Target, a phosphatidylglycerol/phosphatidylinositol transfer protein from Agaricomycotina: MLLNYLAFATLAAAAAWNPLQLVLPQEQAQVQVPATWAWKDCGDESFLVNVQTLEVSPDPPEPGKPLTLHGTGKVNGLIEDGAYANVLVKAGYVIILKKRFDLCEEAVNNNFTVQCPIDEGYHEITQTVELPREIPKFKYAIQIRGFTADEEDMTCLDITIDFKQPKPF

Starting design, an 83-residue helical minibinder: SMEELLEEFQELFLSMKEAYEENPEKFSEEVDEFYEFISETYERFKEEYEEAKESGDDDLEIYEEIYEVLKAIYDWLKRLVNQ

Here is the predicted structure of the unmutated complex.
Amino acid sequence: MLLNYLAFATLAAAAAWNPLQLVLPQEQAQVQVPATWAWKDCGDESFLVNVQTLEVSPDPPEPGKPLTLHGTGKVNGLIEDGAYANVLVKAGYVIILKKRFDLCEEAVNNNFTVQCPIDEGYHEITQTVELPREIPKFKYAIQIRGFTADEEDMTCLDITIDFKQPKPF
Amino acid sequence: SMEELLEEFQELFLSMKEAYEENPEKFSEEVDEFYEFISETYERFKEEYEEAKESGDDDLEIYEEIYEVLKAIYDWLKRLVNQ
């Protein structure tokens, strides 16, 4: 029986592959609601993938339930076989996953709706993952750094998901 | 694989020790959560280990190695929680 940490790797892998299909400009946020999750595109306009929106449902994420990620953005060039992502996941201050994923191979293995080669343009992606029923109560930081086969910058994405519960009085 | 699982727990132990050495106060804020997680994982894996022993599984040696790493992490965290 495998431990639940594999679910975190699956979530991180899904996030690494899903931004490749992005479609719409982001609407201006008017109210900052304290969120149990956040994201940031840490790349610049020279990166092959520019994430415009990223949403999760349910928000906040619920252990033991499907979590759907929906993203939009711009792909500035052809993404070919050999593209990869380095994924780092921290629980609190502790690294719990550090792994390289082959983008196109993961897309096949996980039946992603987007398959390589991925054309230039605006893309919209939706990916659903199953969250384990028992997720340790940490604030998780997920760092995704994607590269082309020639090791040029493709993706820089930071995600925070907070599973800590409010303390009782 | 079981070998990959062993490596992941060994790396987790090193990562937790490094985090503790770098900032003991910050790690201590999280130690109860790590202890809870490792305690549950240790107990669940102990069940897998006992089943492998009863069945005479060819992989018993790797099960024992994983069990010992989990026990080491558990004992280490328990000491930190109790101080």

The site centred on a largely hydrophobic stretch of the target from Ala91 to Ile95 and a nearby loop bearing Glu134, Pro136 and Phe138. The binder's first two helices lay against it and also reached the target's Tyr5. All structures and binding outcomes here were computed, and none was measured.

The first design carried F27V, shrinking a second-helix residue that had rested on the target's Val94. Its predicted binding was on par with that of the starting design, which stayed the best so far. Val27 kept no steady contact, but the binder shifted: its Leu12, Ser15 and Glu33 gained contacts with the target's Ile96, Ile95 and Lys137 backbone, respectively, perhaps offsetting the loss.

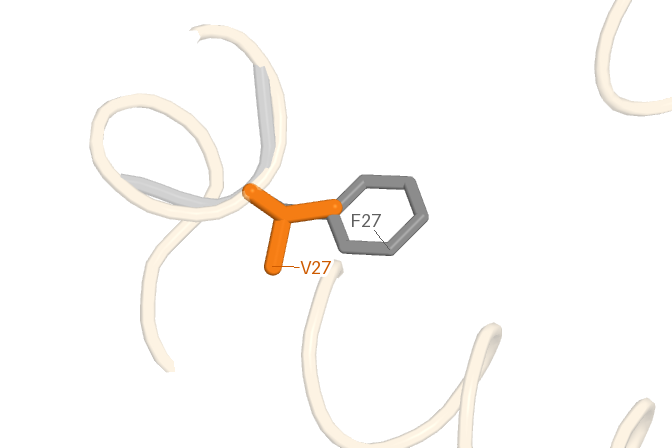
F27V, with the old binder laid onto the new pose, the old side chain gray and the new one orange; target residues, blue in these close-ups, are too distant to appear here. Here and below, any dashes link polar atoms that lie close in one sampled model; only those that persist from model to model count as bonds in the text.

The next design combined F27P with E30N. Besides Phe27, this replaced the binder's Glu30, which lay against the target's Gly92 and Tyr93 and hydrogen-bonded to the Tyr93 backbone. The pair was predicted to make the binder stick less tightly and was dropped. No reliable pose emerged. Proline may have distorted the helix, or the shorter asparagine may have fallen short of the backbone.

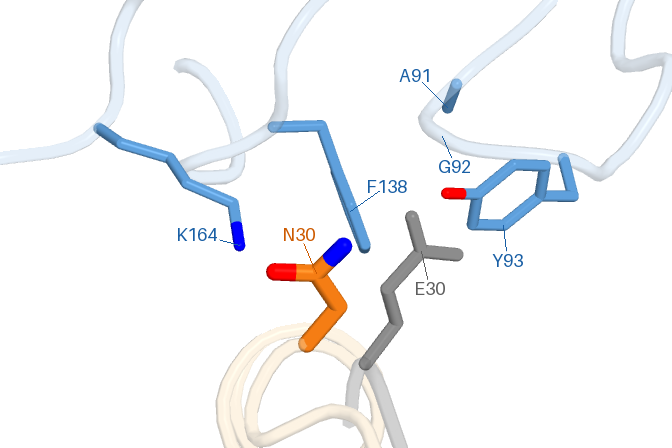
E30N, laid onto the earlier pose, with the target's Ala91, Gly92, Tyr93 and Phe138.

M16K and E40Q came next. In the first helix, Met16 touched the target's Val94; in the second, Glu40 sat near the like-charged target Glu134. Predicted affinity probably sank below the best design so far, and neither substitution was kept. The model could not place this binder with confidence. Removing a repulsion should cost little, so a charged lysine against a hydrophobic valine was the likelier culprit.

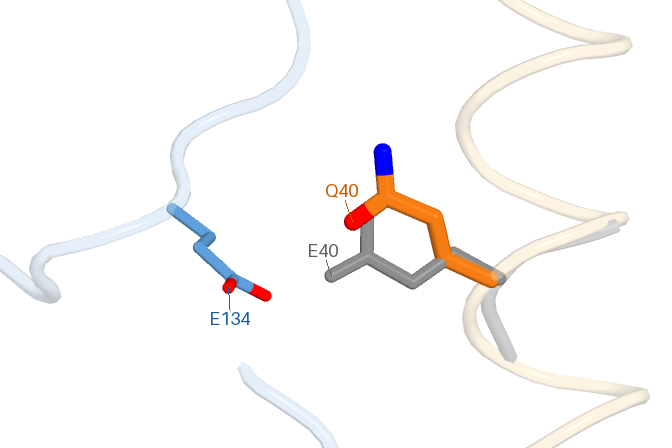
E40Q, laid onto the earlier pose, with the target's Glu134.

Another design paired L5V with M16W, changing the first-helix residues that met the target's Tyr5 and Val94. In the predictions it looked like a step backward and was set aside. Its pose was uncertain. Tryptophan is hydrophobic, but its rigid rings may not have fitted where flexible methionine did, although the smaller valine could also have contributed.

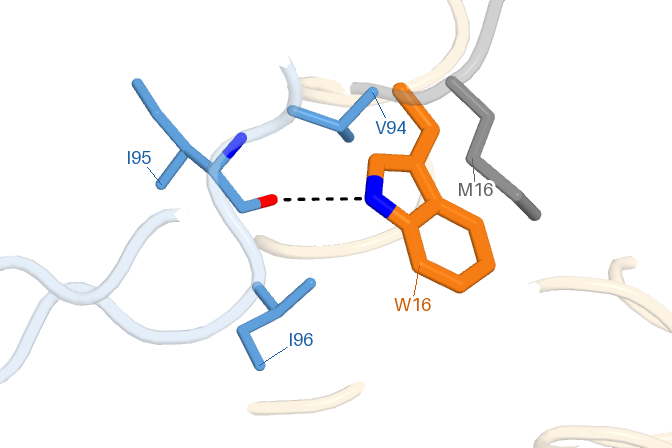
M16W, with the target's Val94, Ile95 and Ile96.

M16R was then joined by K26Y, which replaced a second-helix lysine lying along the target's Tyr93. The modelled complex showed impaired binding, so the starting design stood. There was no dependable pose to inspect. Arginine again brought charge toward the target's Val94, while tyrosine may have crowded the target's Tyr93.

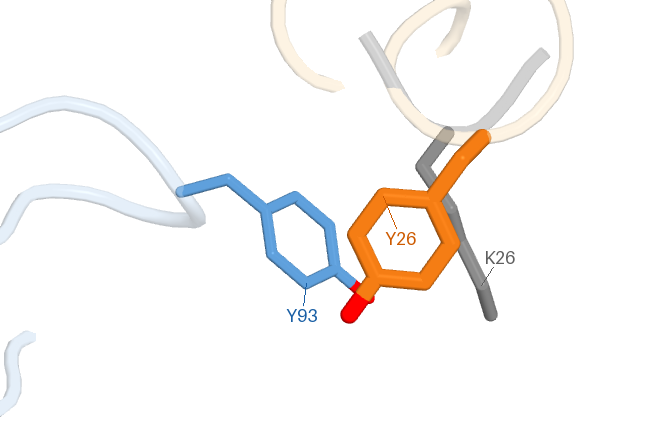
K26Y, laid onto the earlier pose, with the target's Tyr93.

E33Q and E40I removed acidic groups from the second helix, where Glu33 touched the target's Phe138 and Glu40 neighboured its Glu134. This binder was expected to bind about as tightly as the best design so far and did not replace it. Gln33 preserved the Phe138 contact, while Ile40 found no lasting partner. Apparently shape mattered more than charge at position 33, and the repulsion at position 40 was mild.

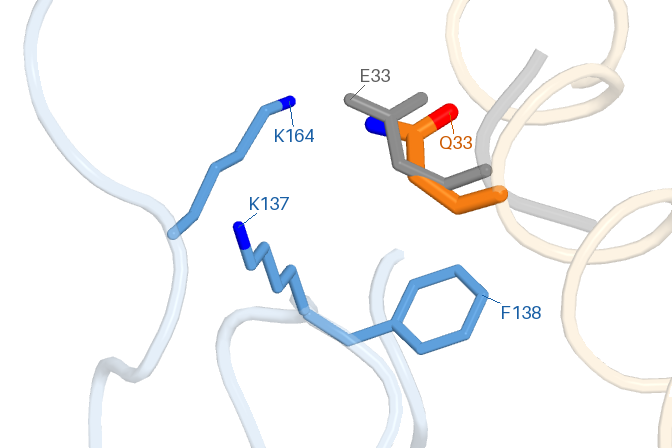
E33Q, with the target's Lys137, Phe138 and Lys164.

The following design put S15W alongside K26Y. The binder's Ser15 had hydrogen-bonded to the backbone of the target's Ile95, and Lys26 had touched the target's Tyr93. Computed binding was weaker than that of the best design so far, and both were discarded. No convincing complex formed. Tryptophan plausibly lacked room so near the target strand, but K26Y had already appeared in a weaker design and could share the blame.

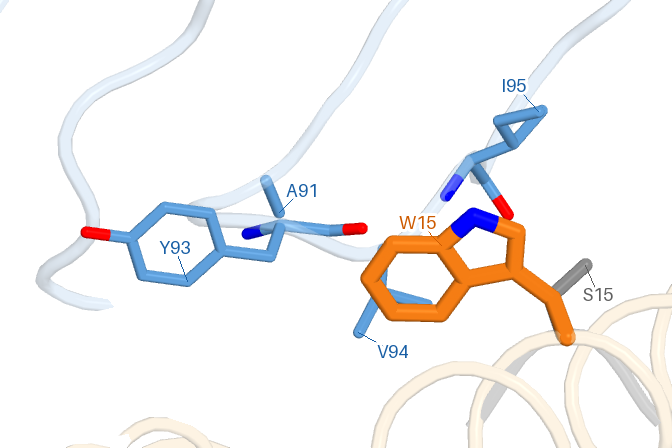
S15W, laid onto the earlier pose, with the target's Ala91, Tyr93, Val94 and Ile95.

S15N was tried with N23S, changing that same hydrogen-bonding serine and a binder loop residue with no steady hold on the target. Together they were predicted to make the binder stick far more tightly, and this became the best design so far. Asn15 retained the bond to the target's Ile95 backbone and also nestled against that residue, whereas Ser23 made no consistent contact. A compact amide suits an exposed strand edge, making Asn15 the plausible contributor, though an effect of Ser23 on the loop could not be excluded.

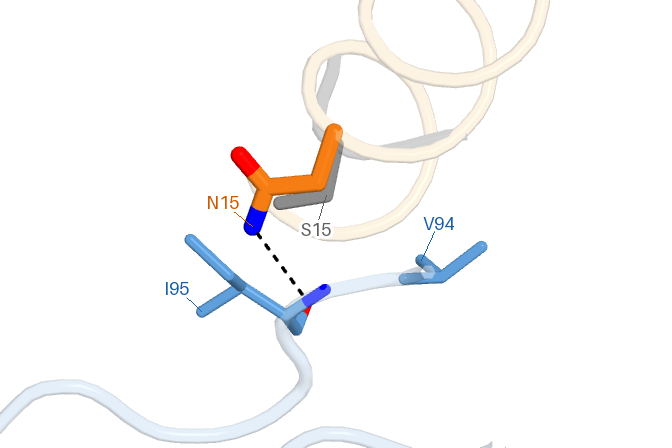
S15N, with the old binder laid onto the new pose and the target's Val94 and Ile95 shown.

On that background came E8F and F37Y. In the updated model, the first helix's Glu8 only grazed the target's Pro19, while the second helix's Phe37 met its Trp17 and Pro136. Predicted affinity probably rose, and both substitutions were carried forward. The binder's Phe8 now lay against the target's Ala16, Trp17 and Leu20, and Tyr37 added Leu20 to the old ring's partners. Aromatic surface seemed to suit this hydrophobic N-terminal region, though neither substitution was tested alone.

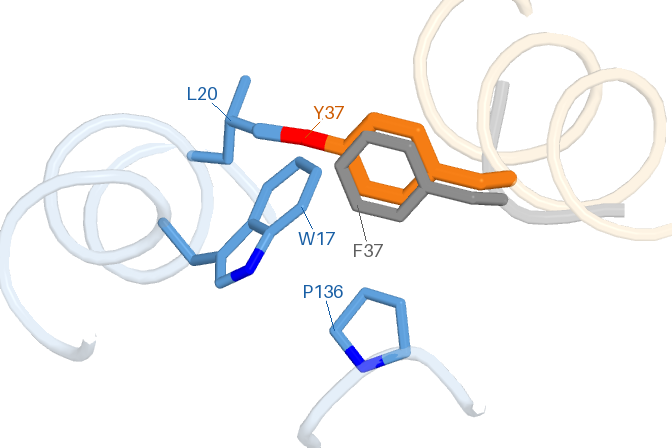
F37Y, with the target's Trp17, Leu20 and Pro136.

E22D shortened a first-helix side chain that had no regular contact with the target. Computationally it looked like a wash and was not retained. Asp22 was just as unengaged, as might be expected when the same charge stays outside the interface.

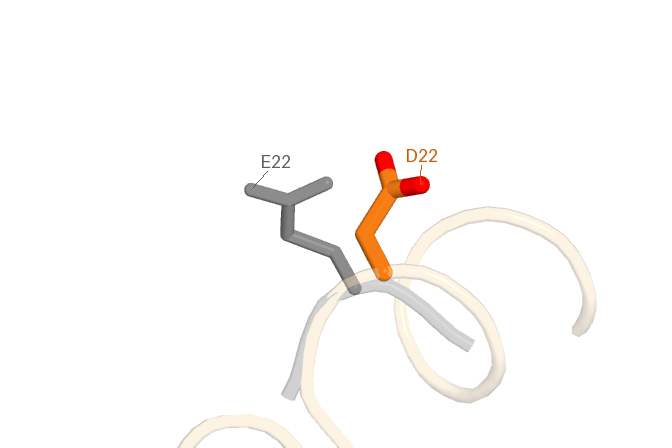
E22D, with no target residue near enough to be drawn.

L5F enlarged the binder's Leu5, which at this stage touched the target's Pro19, Leu20 and Val23. The modelled complex showed essentially unchanged binding, so leucine stayed. Phe5 reached Pro19 and Leu20 but not Val23, and the binder's Phe9 and Phe45 lost touch with the target's Leu20 and Val23, respectively. The ring seemed to rearrange the packing without improving it.

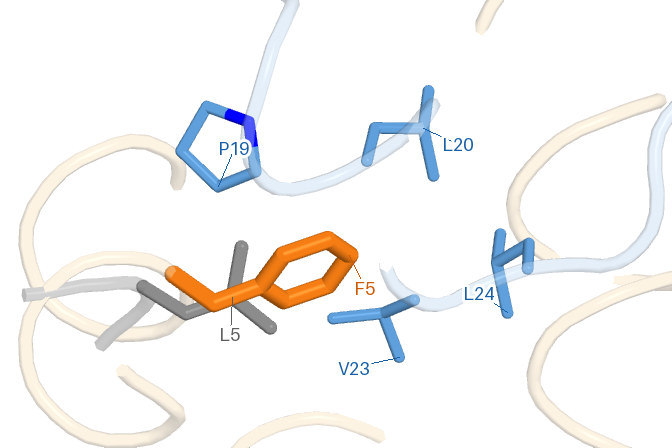
L5F, with the target's Pro19, Leu20, Val23 and Leu24.

F34L and E48R both altered the second helix. Phe34 had bridged the target's Val94 and Phe138, while Glu48 merely brushed its Val23. This binder was predicted to bind far less tightly than the best design so far and was dropped. Leu34 held Phe138 but lost Val94, Arg48 made no steady contact, and the binder's Glu30 lost its hydrogen bond to the target's Tyr93 backbone. Leucine was probably too small to span the site, although the charge reversal may have contributed.

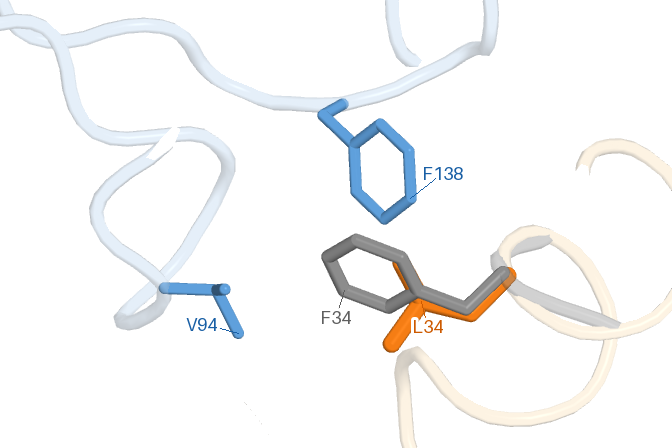
F34L, with the old binder laid onto the new pose and the target's Val94 and Phe138 shown.

L5V was then tested by itself, trimming the leucine that met the target's Pro19, Leu20 and Val23. Its computed binding was level with that of the best design so far, which remained in place. Val5 had no steady partner, suggesting that this position contributed little. That also pointed toward M16W as the problem in the earlier pairing, albeit on a different background.

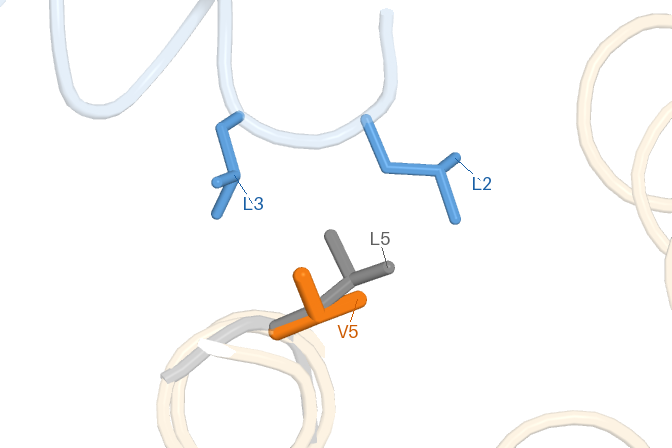
L5V, with the old binder laid onto the new pose and the target's Leu2 and Leu3 shown.

F34W put a larger ring system in place of the phenylalanine between the target's Val94 and Phe138. It was predicted to make the binder stick more tightly, giving a new best design so far. Trp34 kept both partners and added the target's Phe8 and Ala91, probably filling the hydrophobic space more completely. The pose also shifted: the binder's Phe8 met the target's Phe8, while the binder's Leu5 left the target's Pro19, and its Phe9 and Tyr37 left the target's Leu20.

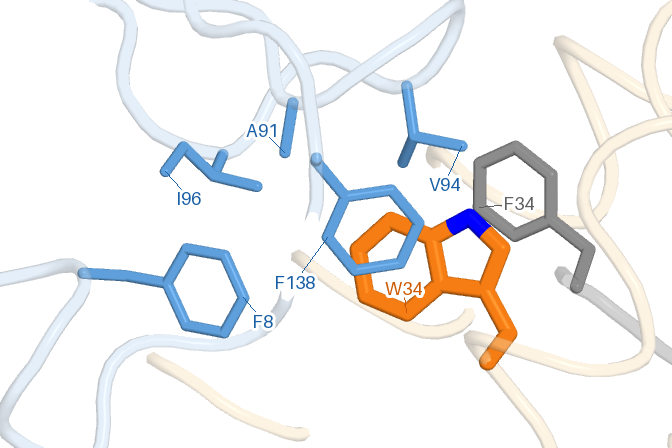
F34W, with the target's Phe8, Ala91, Val94, Ile96 and Phe138.

N15Y and Y37H were made on this design. The binder's Asn15 held the target's Ile95. Its Tyr37 now hydrogen-bonded to the backbone of the target's Asn4 and Tyr5 and lay against those residues, Phe8 and Pro136. Predicted affinity fell far below the best design so far, and the pair was rejected. No trustworthy pose was found. Tyrosine may have been too bulky at position 15, as suspected for tryptophan, while histidine offered less reach and hydrophobic surface at position 37.

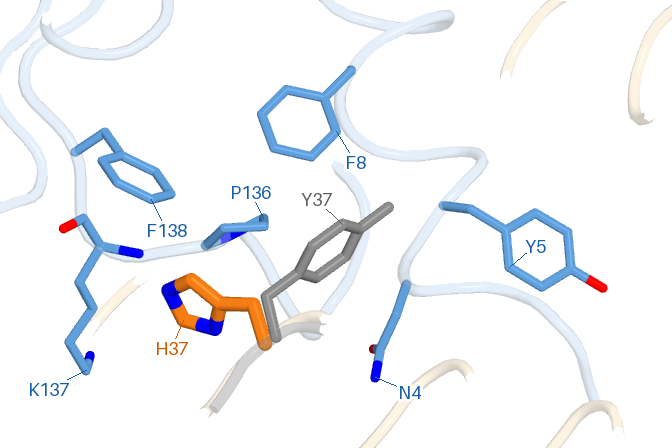
Y37H, laid onto the earlier pose, with the target's Asn4, Tyr5, Phe8, Pro136 and Phe138.

The best design overall carried E8F, S15N, N23S, F34W and F37Y, with a confidently modelled interface and far stronger predicted binding than the start.

Its sequence was: SMEELLEFFQELFLNMKEAYEESPEKFSEEVDEWYEYISETYERFKEEYEEAKESGDDDLEIYEEIYEVLKAIYDWLKRLVNQ

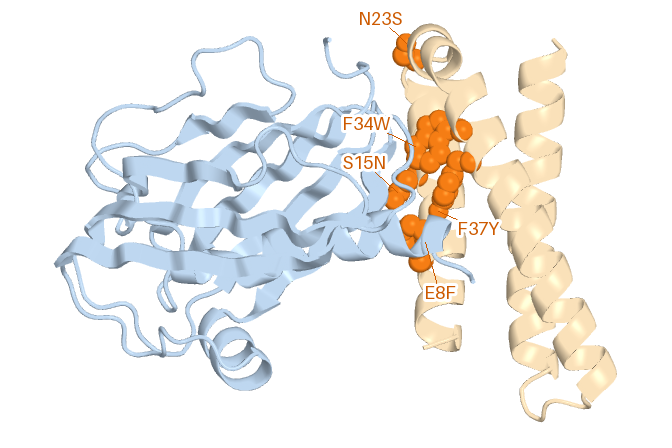
The whole final complex, with the target pale blue, the binder pale orange and side chains differing from the start as orange spheres.

For this target, the predictions favored a large aromatic at binder position 34, with tryptophan bridging the target's Val94 and Phe138; this was the only gain traced to a single substitution. They also favored a compact hydrogen-bonding residue, Asn15, beside the target's Ile95 backbone. Binder Phe8 and Tyr37 jointly suited the target's hydrophobic N-terminal region, although the residues they met varied between models. The best design also retained Met16 against the target's Val94, Lys26 and Glu30 at its Tyr93, and a salt bridge from Arg44 to its Glu134.

Binder positions 5, 22, 33 and 40 tolerated the changes in the level-scoring designs without predicted gain, as did valine at 27. The choices to avoid, all inferred from paired substitutions, were bulky rings at 15 or 26, positive charge or tryptophan at 16, smaller side chains at 30, 34 or 37, and proline within the second helix.